Substitutions in a minibinder directed at a Burkholderiales RND transporter

The binder covered a surface of strands and adjoining loops on an RND transporter from Burkholderiales. Methionine, valine and leucine side chains made part of this surface hydrophobic, with threonines and charged residues alongside. All structures and binding effects described here were inferred by computation, and none was observed experimentally.

Target sequence: MKKLLTALSATLLAAAAFAQAALPAVEGEVRKIDTDAKKITLEHGDIPNLEMTGMTMVFRVKDPELLSKVKPGDKVRFTADKVDGALTVLSIEPEPAS

Starting binder sequence: SFEELKKKVVKFVKENVEKVKGDDKKALEFFEEIKKLFRKAKKAAPDEDELIEFQQELYFKIQEVMKGKKKLLQALAALLEEVIFND

Predicted structure:
């Protein structure tokens, strides 16, 4: 039994692929929420995946449950991307109070 | 009307942005003209959110042509936000 090799290395190749799907989290502050229009106005820092500098912007929200997590004045961390040609918040969480 | 003024600003951007993308000094002068037109459009805007959404449209149109020009895009954002929040 000179050449017994455990070919269990295949599992290492799959782990690297999904790391590219993560969007960078961005710090912001909720300025306004419009639940009826499914929109949120955020005063935000740089959004690297959009090559966008910090400014105040209106984002669409496809999942209205996200809007229930936050209120105007909240400091937040969020992710955003262009969905169907429109800037869209994909995830948002209040930041812990300091 | 706000819609008519928006169309004029968008037309001005579309007609000029390619001409200035390679010359930072000309690009900044172009942004100052956009600011003047944007200020005129602000006077007709129905509310602040409509004006912010218009800023967003302009930013995107210029970014498509000036991709990777971070300092120029920061200057554009600052100029337009000055109109929205300080005028």
């Amino acid at each position: 039994m000179k050449k017994l090799l455990t070919a269990l290395s295949a599992t290492l190749l799959a782990a690297a692929a999904f790391a590219q799907a993560a969007l960078p989290a961005v710090e912001g502050e909720v300025r306004k929420i419009d639940t009826d229009a499914k929109k949120i106005t955020l005063e935000h820092g740089d959004i690297p995946n959009l090559e966008m500098t910090g400014m105040t912007m209106v984002f669409r929200v496809k999942d209205p449950e996200l809007l229930s997590k936050v209120k105007p004045g909240d400091k937040v961390r969020f992710t955003a991307d262009k969905v169907d040609g429109a800037l869209t918040v994909l995830s948002i969480e209040p930041e812990p109070a300091s | 009307s706000f819609e008519e003024l928006k169309k004029k600003v968008v037309k001005f951007v579309k007609e000029n942005v390619e001409k200035v993308k390679g010359d930072d000094k000309k690009a900044l002068e172009f942004f100052e003209e956009i600011k003047k037109l944007f200020r005129k459009a602000k006077k007709a805007a129905p509310d602040e959110d409509e004006l912010i959404e218009f800023q967003q449209e302009l930013y995107f149109k210029i970014q498509e042509v000036m991709k990777g020009k971070k300092k120029l895009l920061q200057a554009l954002a600052a100029l337009l936000e000055e109109v929205i929040f300080n005028d």

The 87-residue minibinder met the target through helices 3 and 4, which lay over the target segment from E51 to V58 and reached target R31, K32, K39, K82 and L87. Each mutant was made from, and compared with, the best design up to that point, termed the baseline. All substitutions were in the binder.

1. Taken as a whole, the E48Y/D49S/K67F mutant was predicted to bind less tightly than the baseline. On helix 3, E48 and D49 had formed salt bridges with target R31 and K32, respectively, while loop residue K67 grazed target E51. The mutant could not be placed reliably on the target. Removing the acidic groups may have contributed, but no substitution was isolated.

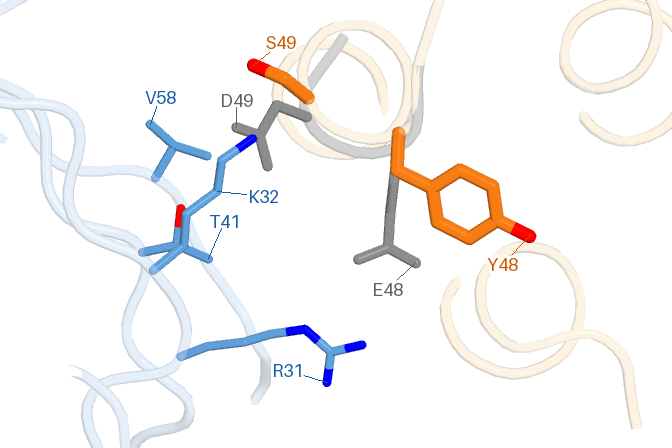
D49S and E48Y overlaid on the baseline pose near target R31, K32, T41 and V58, with old side chains gray, new ones orange and target residues blue. The close-ups each come from a single predicted structure, whose polar contacts are dashed; some don't hold up in repeat predictions, and the text doesn't count them.

2. Predicted binding under Y59T and E81Y was impaired. Y59 on helix 3 had rested against target M52, T53 and M55 and hydrogen-bonded to the backbone of E51 and T53. E81 on helix 4 had contacted target M55 and bonded to the T56 backbone. No dependable binding arrangement emerged. Threonine probably lacked the reach of tyrosine, although either substitution could have been responsible.

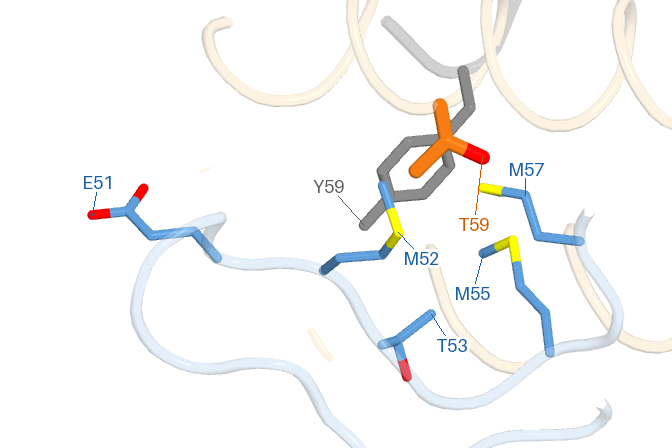
Y59T with target E51, M52, T53, M55 and M57.

3. The binder bearing K67Y was expected to engage the target about as tightly as the baseline. The loop lysine had only brushed target E51, whereas tyrosine lay against it and formed a hydrogen bond. This added contact brought no evident benefit, and K67 was retained.

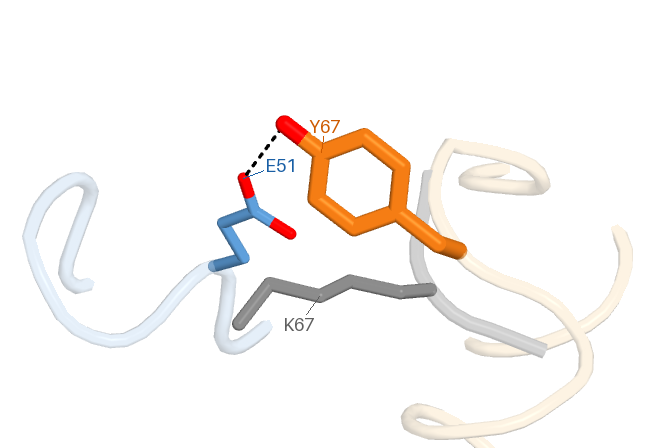
K67Y beside target E51.

4. In summary, E53L was a neutral change in predicted binding. E53 on helix 3 had formed a salt bridge with target K39 and contacted V58, while leucine merely skimmed K39. The salt bridge therefore appeared dispensable, and the baseline was unchanged.

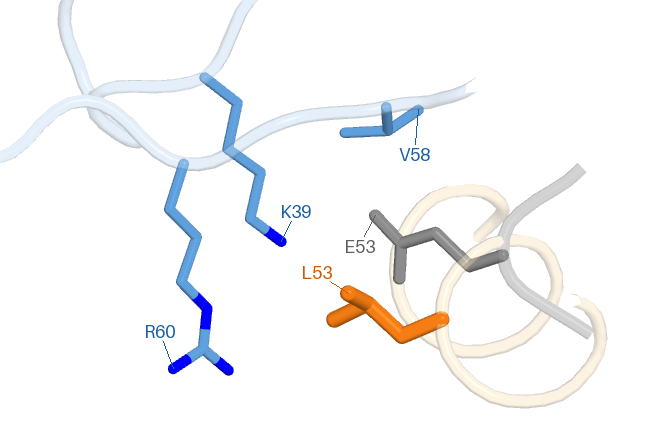
E53L with target K39, V58 and R60.

5. As a result of V10I and D49T, predicted affinity was gained. On helix 3, T49 replaced the salt bridge to target K32 with a hydrogen bond and added contact with V58, consistent with threonine offering both a hydroxyl and a methyl group. Binder Q55 also gained contact with target M55. Position 10 on helix 1 had no persistent target contact in either form, but an indirect contribution could not be excluded. Both substitutions were carried forward.

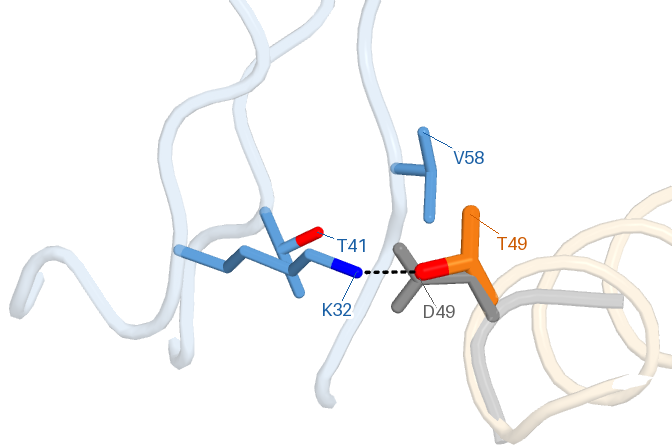
D49T with target K32, T41 and V58.

6. Taken together, E48Q, Q56G and F85R were predicted to tighten binding, and all entered the baseline. Q48 lost the salt bridge to target R31, and R85 on helix 4 lost the phenylalanine's contacts with target R31 and T56. On helix 3, Q56 had lain against target M57 and V58 and bonded to the V58 backbone, whereas glycine scarcely reached M57. Elsewhere, binder K67 gained a salt bridge to target E51 and binder E81 added interactions with target T56, while binder Q55 and A77 left target M55. The combination did not reveal which substitution helped.

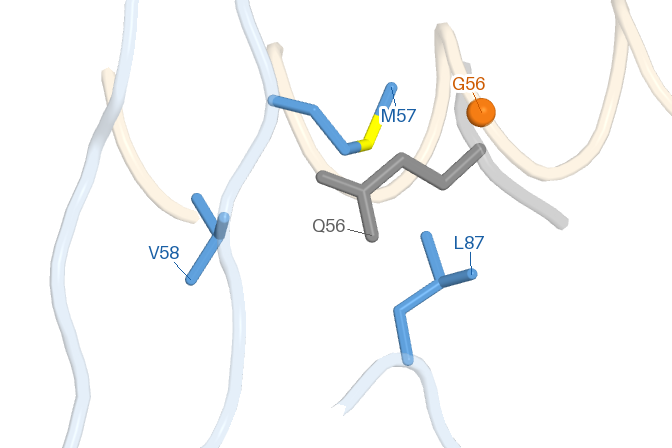
Q56G with target M57, V58 and L87.

7. Computed binding under the reversion R85F was greatly improved. Arginine had made no lasting contact, whereas the restored ring rested on target T56. Binder F60 and Q74 regained target K82 and T53, respectively, although binder Q55 and E81 gave up some interactions with T56. The result suggested that an aromatic face suited this threonine and that the preceding mutant had improved despite F85R. F85 was carried forward.

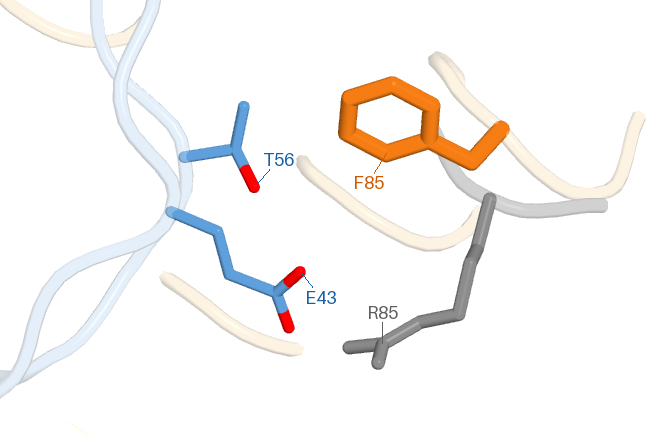
R85F with target E43 and T56.

8. The binder bearing Q55A was modelled as engaging the target about as tightly as the baseline. Shortening this helix 3 side chain left only marginal contact with target M57, while binder A77 gained contact with target M55. The glutamine appeared nonessential, but the baseline was kept.

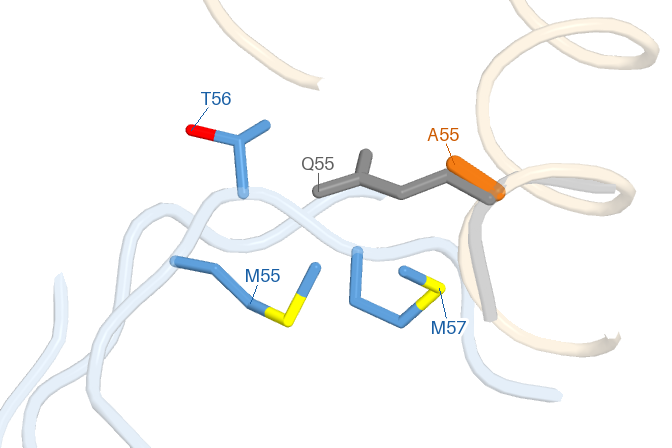
Q55A with target M55, T56 and M57.

9. As a result of I52T, G56L and K67G, much predicted affinity was lost. I52 on helix 3 had covered target M57 and V58, while G56 and K67 had lightly touched target M57 and E51, respectively. No reliable complex was obtained. Reduced hydrophobic contact at 52, crowding at 56 and a looser loop were all possible causes.

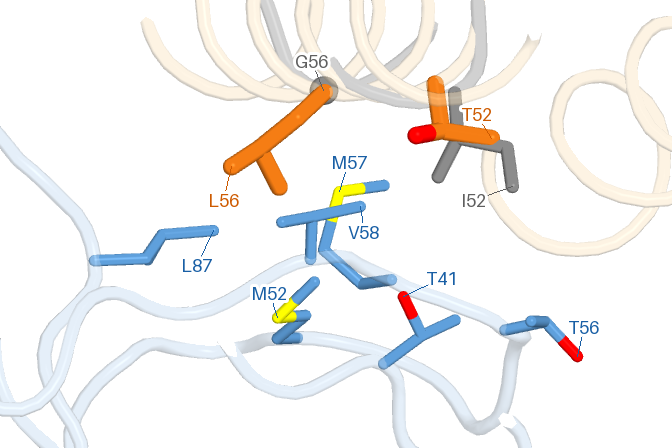
I52T and G56L overlaid on the baseline pose near target T41, M52, T56, M57, V58 and L87.

10. Taken alone, G56Q was predicted to make binding far weaker. Glutamine recovered its contacts with target M57 and V58 and its hydrogen bond to the V58 backbone, and binder A77 met target M55. These gains did not explain the outcome. Glycine may have let helix 3 sit more favorably against the target strand, or avoided the cost of burying a polar amide.

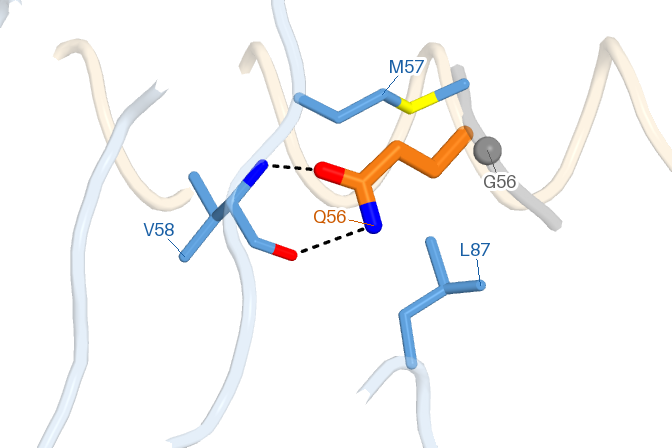
G56Q with target M57, V58 and L87.

11. Modelled binding under I52K and Y59Q was severely impaired. The mutant had no trustworthy placement, so its contacts were unknown. Lysine introduced a charge where isoleucine had met hydrophobic target M57 and V58, and glutamine removed the ring that had lain along target M52, T53 and M55. Either change could plausibly have disrupted the helix 3 interface.

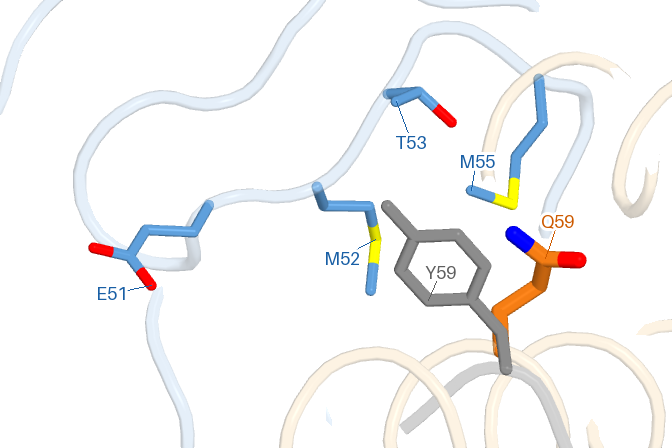
Y59Q with target E51, M52, T53 and M55.

12. The binder bearing F60M, K70P and E81L was predicted to engage the target far less tightly than the baseline. F60 on helix 3 had nestled against target M52, K82 and L87, whereas methionine only grazed L50, M52 and K82. P70 removed a salt bridge to target D46 and may have disturbed helix 4. L81 touched target T56 but lost the backbone hydrogen bond and the M55 contact. Binder Y59 also lost its hold on target T53. These effects could not be separated.

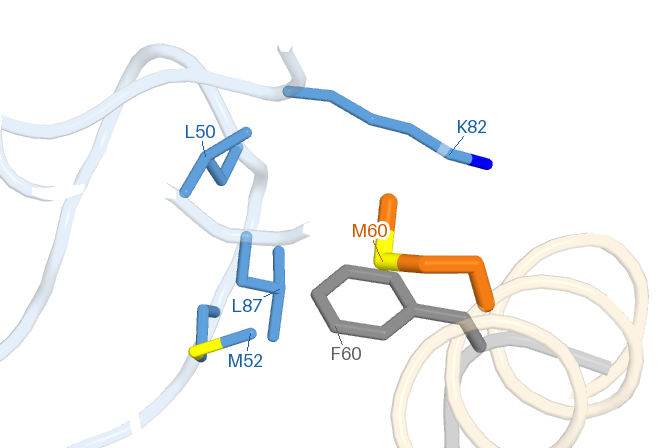
F60M with target L50, M52, K82 and L87.

13. Overall, I52W was a large setback for predicted binding. Tryptophan kept contact with target V58 but exchanged M57 for T41, and the binder shifted on the target. The indole was probably too bulky for the space that isoleucine had filled.

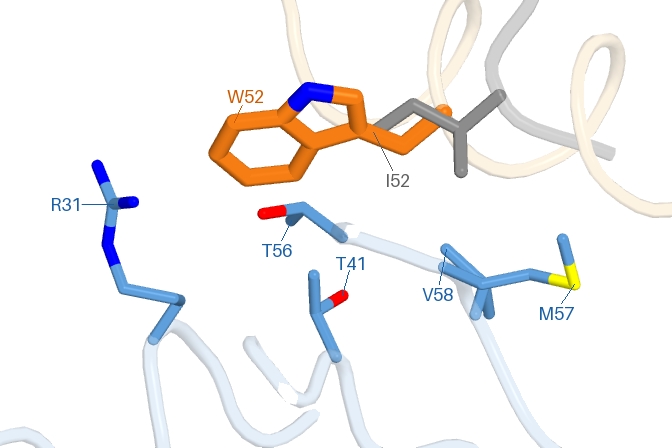
I52W with target R31, T41, T56, M57 and V58.

14. With G56Q and E81M, computed affinity fell sharply. Q56 contacted target M57, V58 and L87 and bonded to the V58 backbone. M81 stayed against target M55 but lost the hydrogen bond to the T56 backbone, which binder Q55 now engaged. Binder Q55 and A77 also gained contact with target M55. Because G56Q alone had been very unfavorable, the effect of E81M remained unresolved.

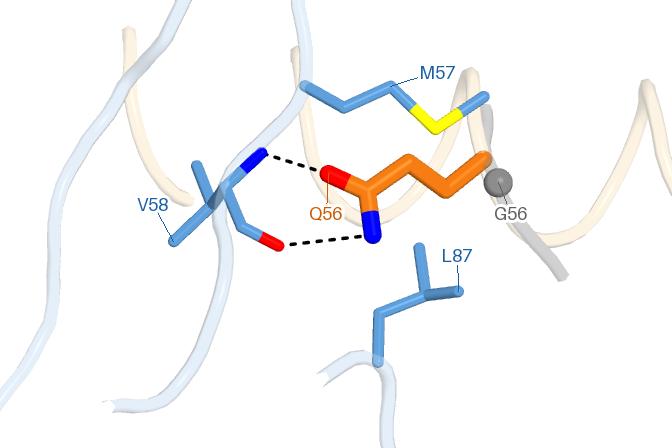
G56Q beside target M57, V58 and L87.

15. Taken as a pair, G56Q and F60L were expected to weaken binding greatly. Q56 again engaged target M57 and V58, while L60 kept target L87 but lost M52 and K82. Binder Y59 lost its hydrogen bond to the target E51 backbone. New contacts from binder Q55 and A77 evidently did not compensate.

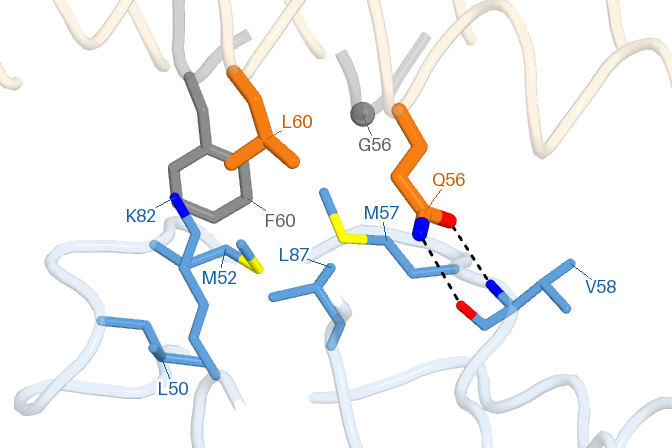
F60L and G56Q with target L50, M52, M57, V58, K82 and L87.

16. Predicted binding under Q48E was essentially preserved. Neither residue held a stable target contact from this helix 3 position, so the original salt bridge to target R31 did not return, although binder F85 gained contact with R31. Charge at 48 appeared to matter little in this background, and Q48 was retained.

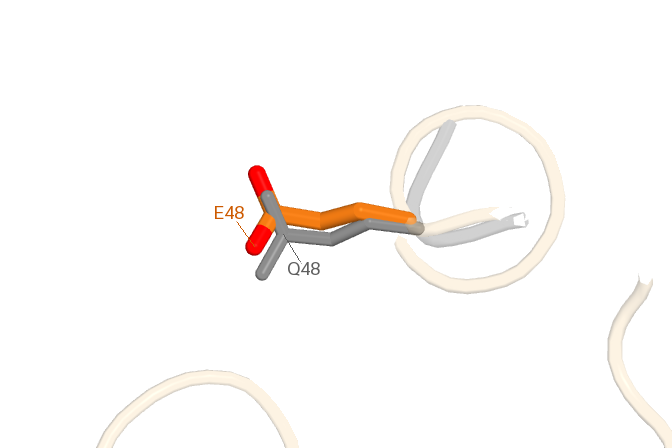
Q48E, with no target residue close enough to be drawn.

17. The binder bearing G56Q and Q74K was computed to engage the target far less tightly than the baseline. Q56 contacted target M57, V58 and L87, and binder F60 also reached M57. On helix 4, K74 kept only a trace of the glutamine's contact with target T53. G56Q could have accounted for the decline, leaving the role of Q74K uncertain.

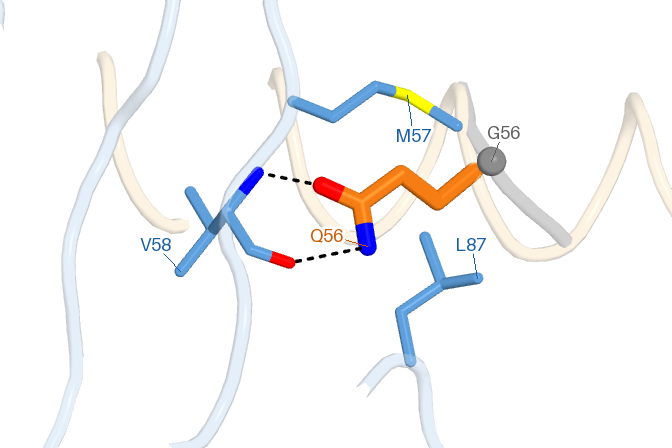
G56Q near target M57, V58 and L87.

18. In summary, F60L was a large setback for predicted affinity. Leucine retained contact with target L87 but lost M52 and K82, and added contact between binder E53 and target K39 did not offset this. Hydrophobicity alone seemed insufficient, with the broad phenyl ring probably needed to span the site.

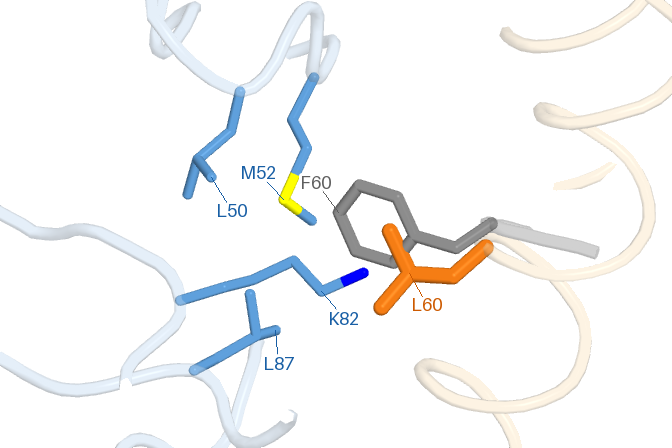
F60L with target L50, M52, K82 and L87.

The best design was mutant 7, which differed from the start by V10I, E48Q, D49T and Q56G. It was predicted to bind far better than the starting binder, and its interface was modelled with confidence.

Final binder sequence: SFEELKKKVIKFVKENVEKVKGDDKKALEFFEEIKKLFRKAKKAAPDQTELIEFQGELYFKIQEVMKGKKKLLQALAALLEEVIFND

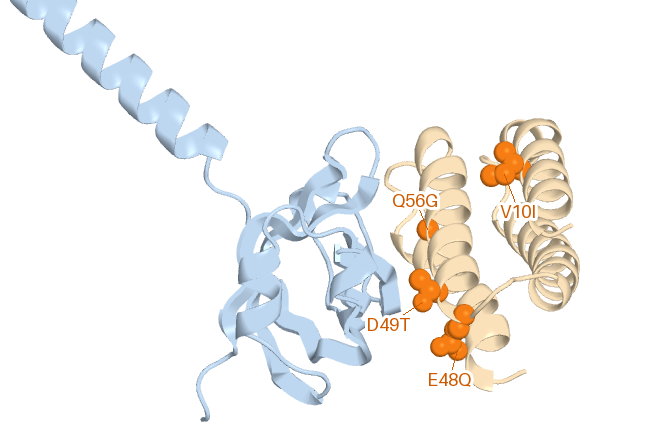
The final complex, with the target pale blue, the binder pale orange and side chains that differ from the start as orange spheres.

For this target, the predictions favored hydrophobic side chains of the right shape over additional polar contacts. Single substitutions supported a medium-sized isoleucine at binder position 52 against target M57 and V58, phenylalanine at 60 across target M52, K82 and L87, phenylalanine at 85 on target T56, and glycine at 56 facing target M57. Evidence from combined substitutions was less direct, but supported keeping binder Y59 and E81, which paired contact with target M55 with hydrogen bonds to the target backbone, and a small polar T49 beside target K32 and V58. The single changes tried at binder positions 48, 53, 55 and 67 made little difference. The predictions most clearly favored avoiding tryptophan at 52, glutamine at 56, leucine at 60 and arginine at 85.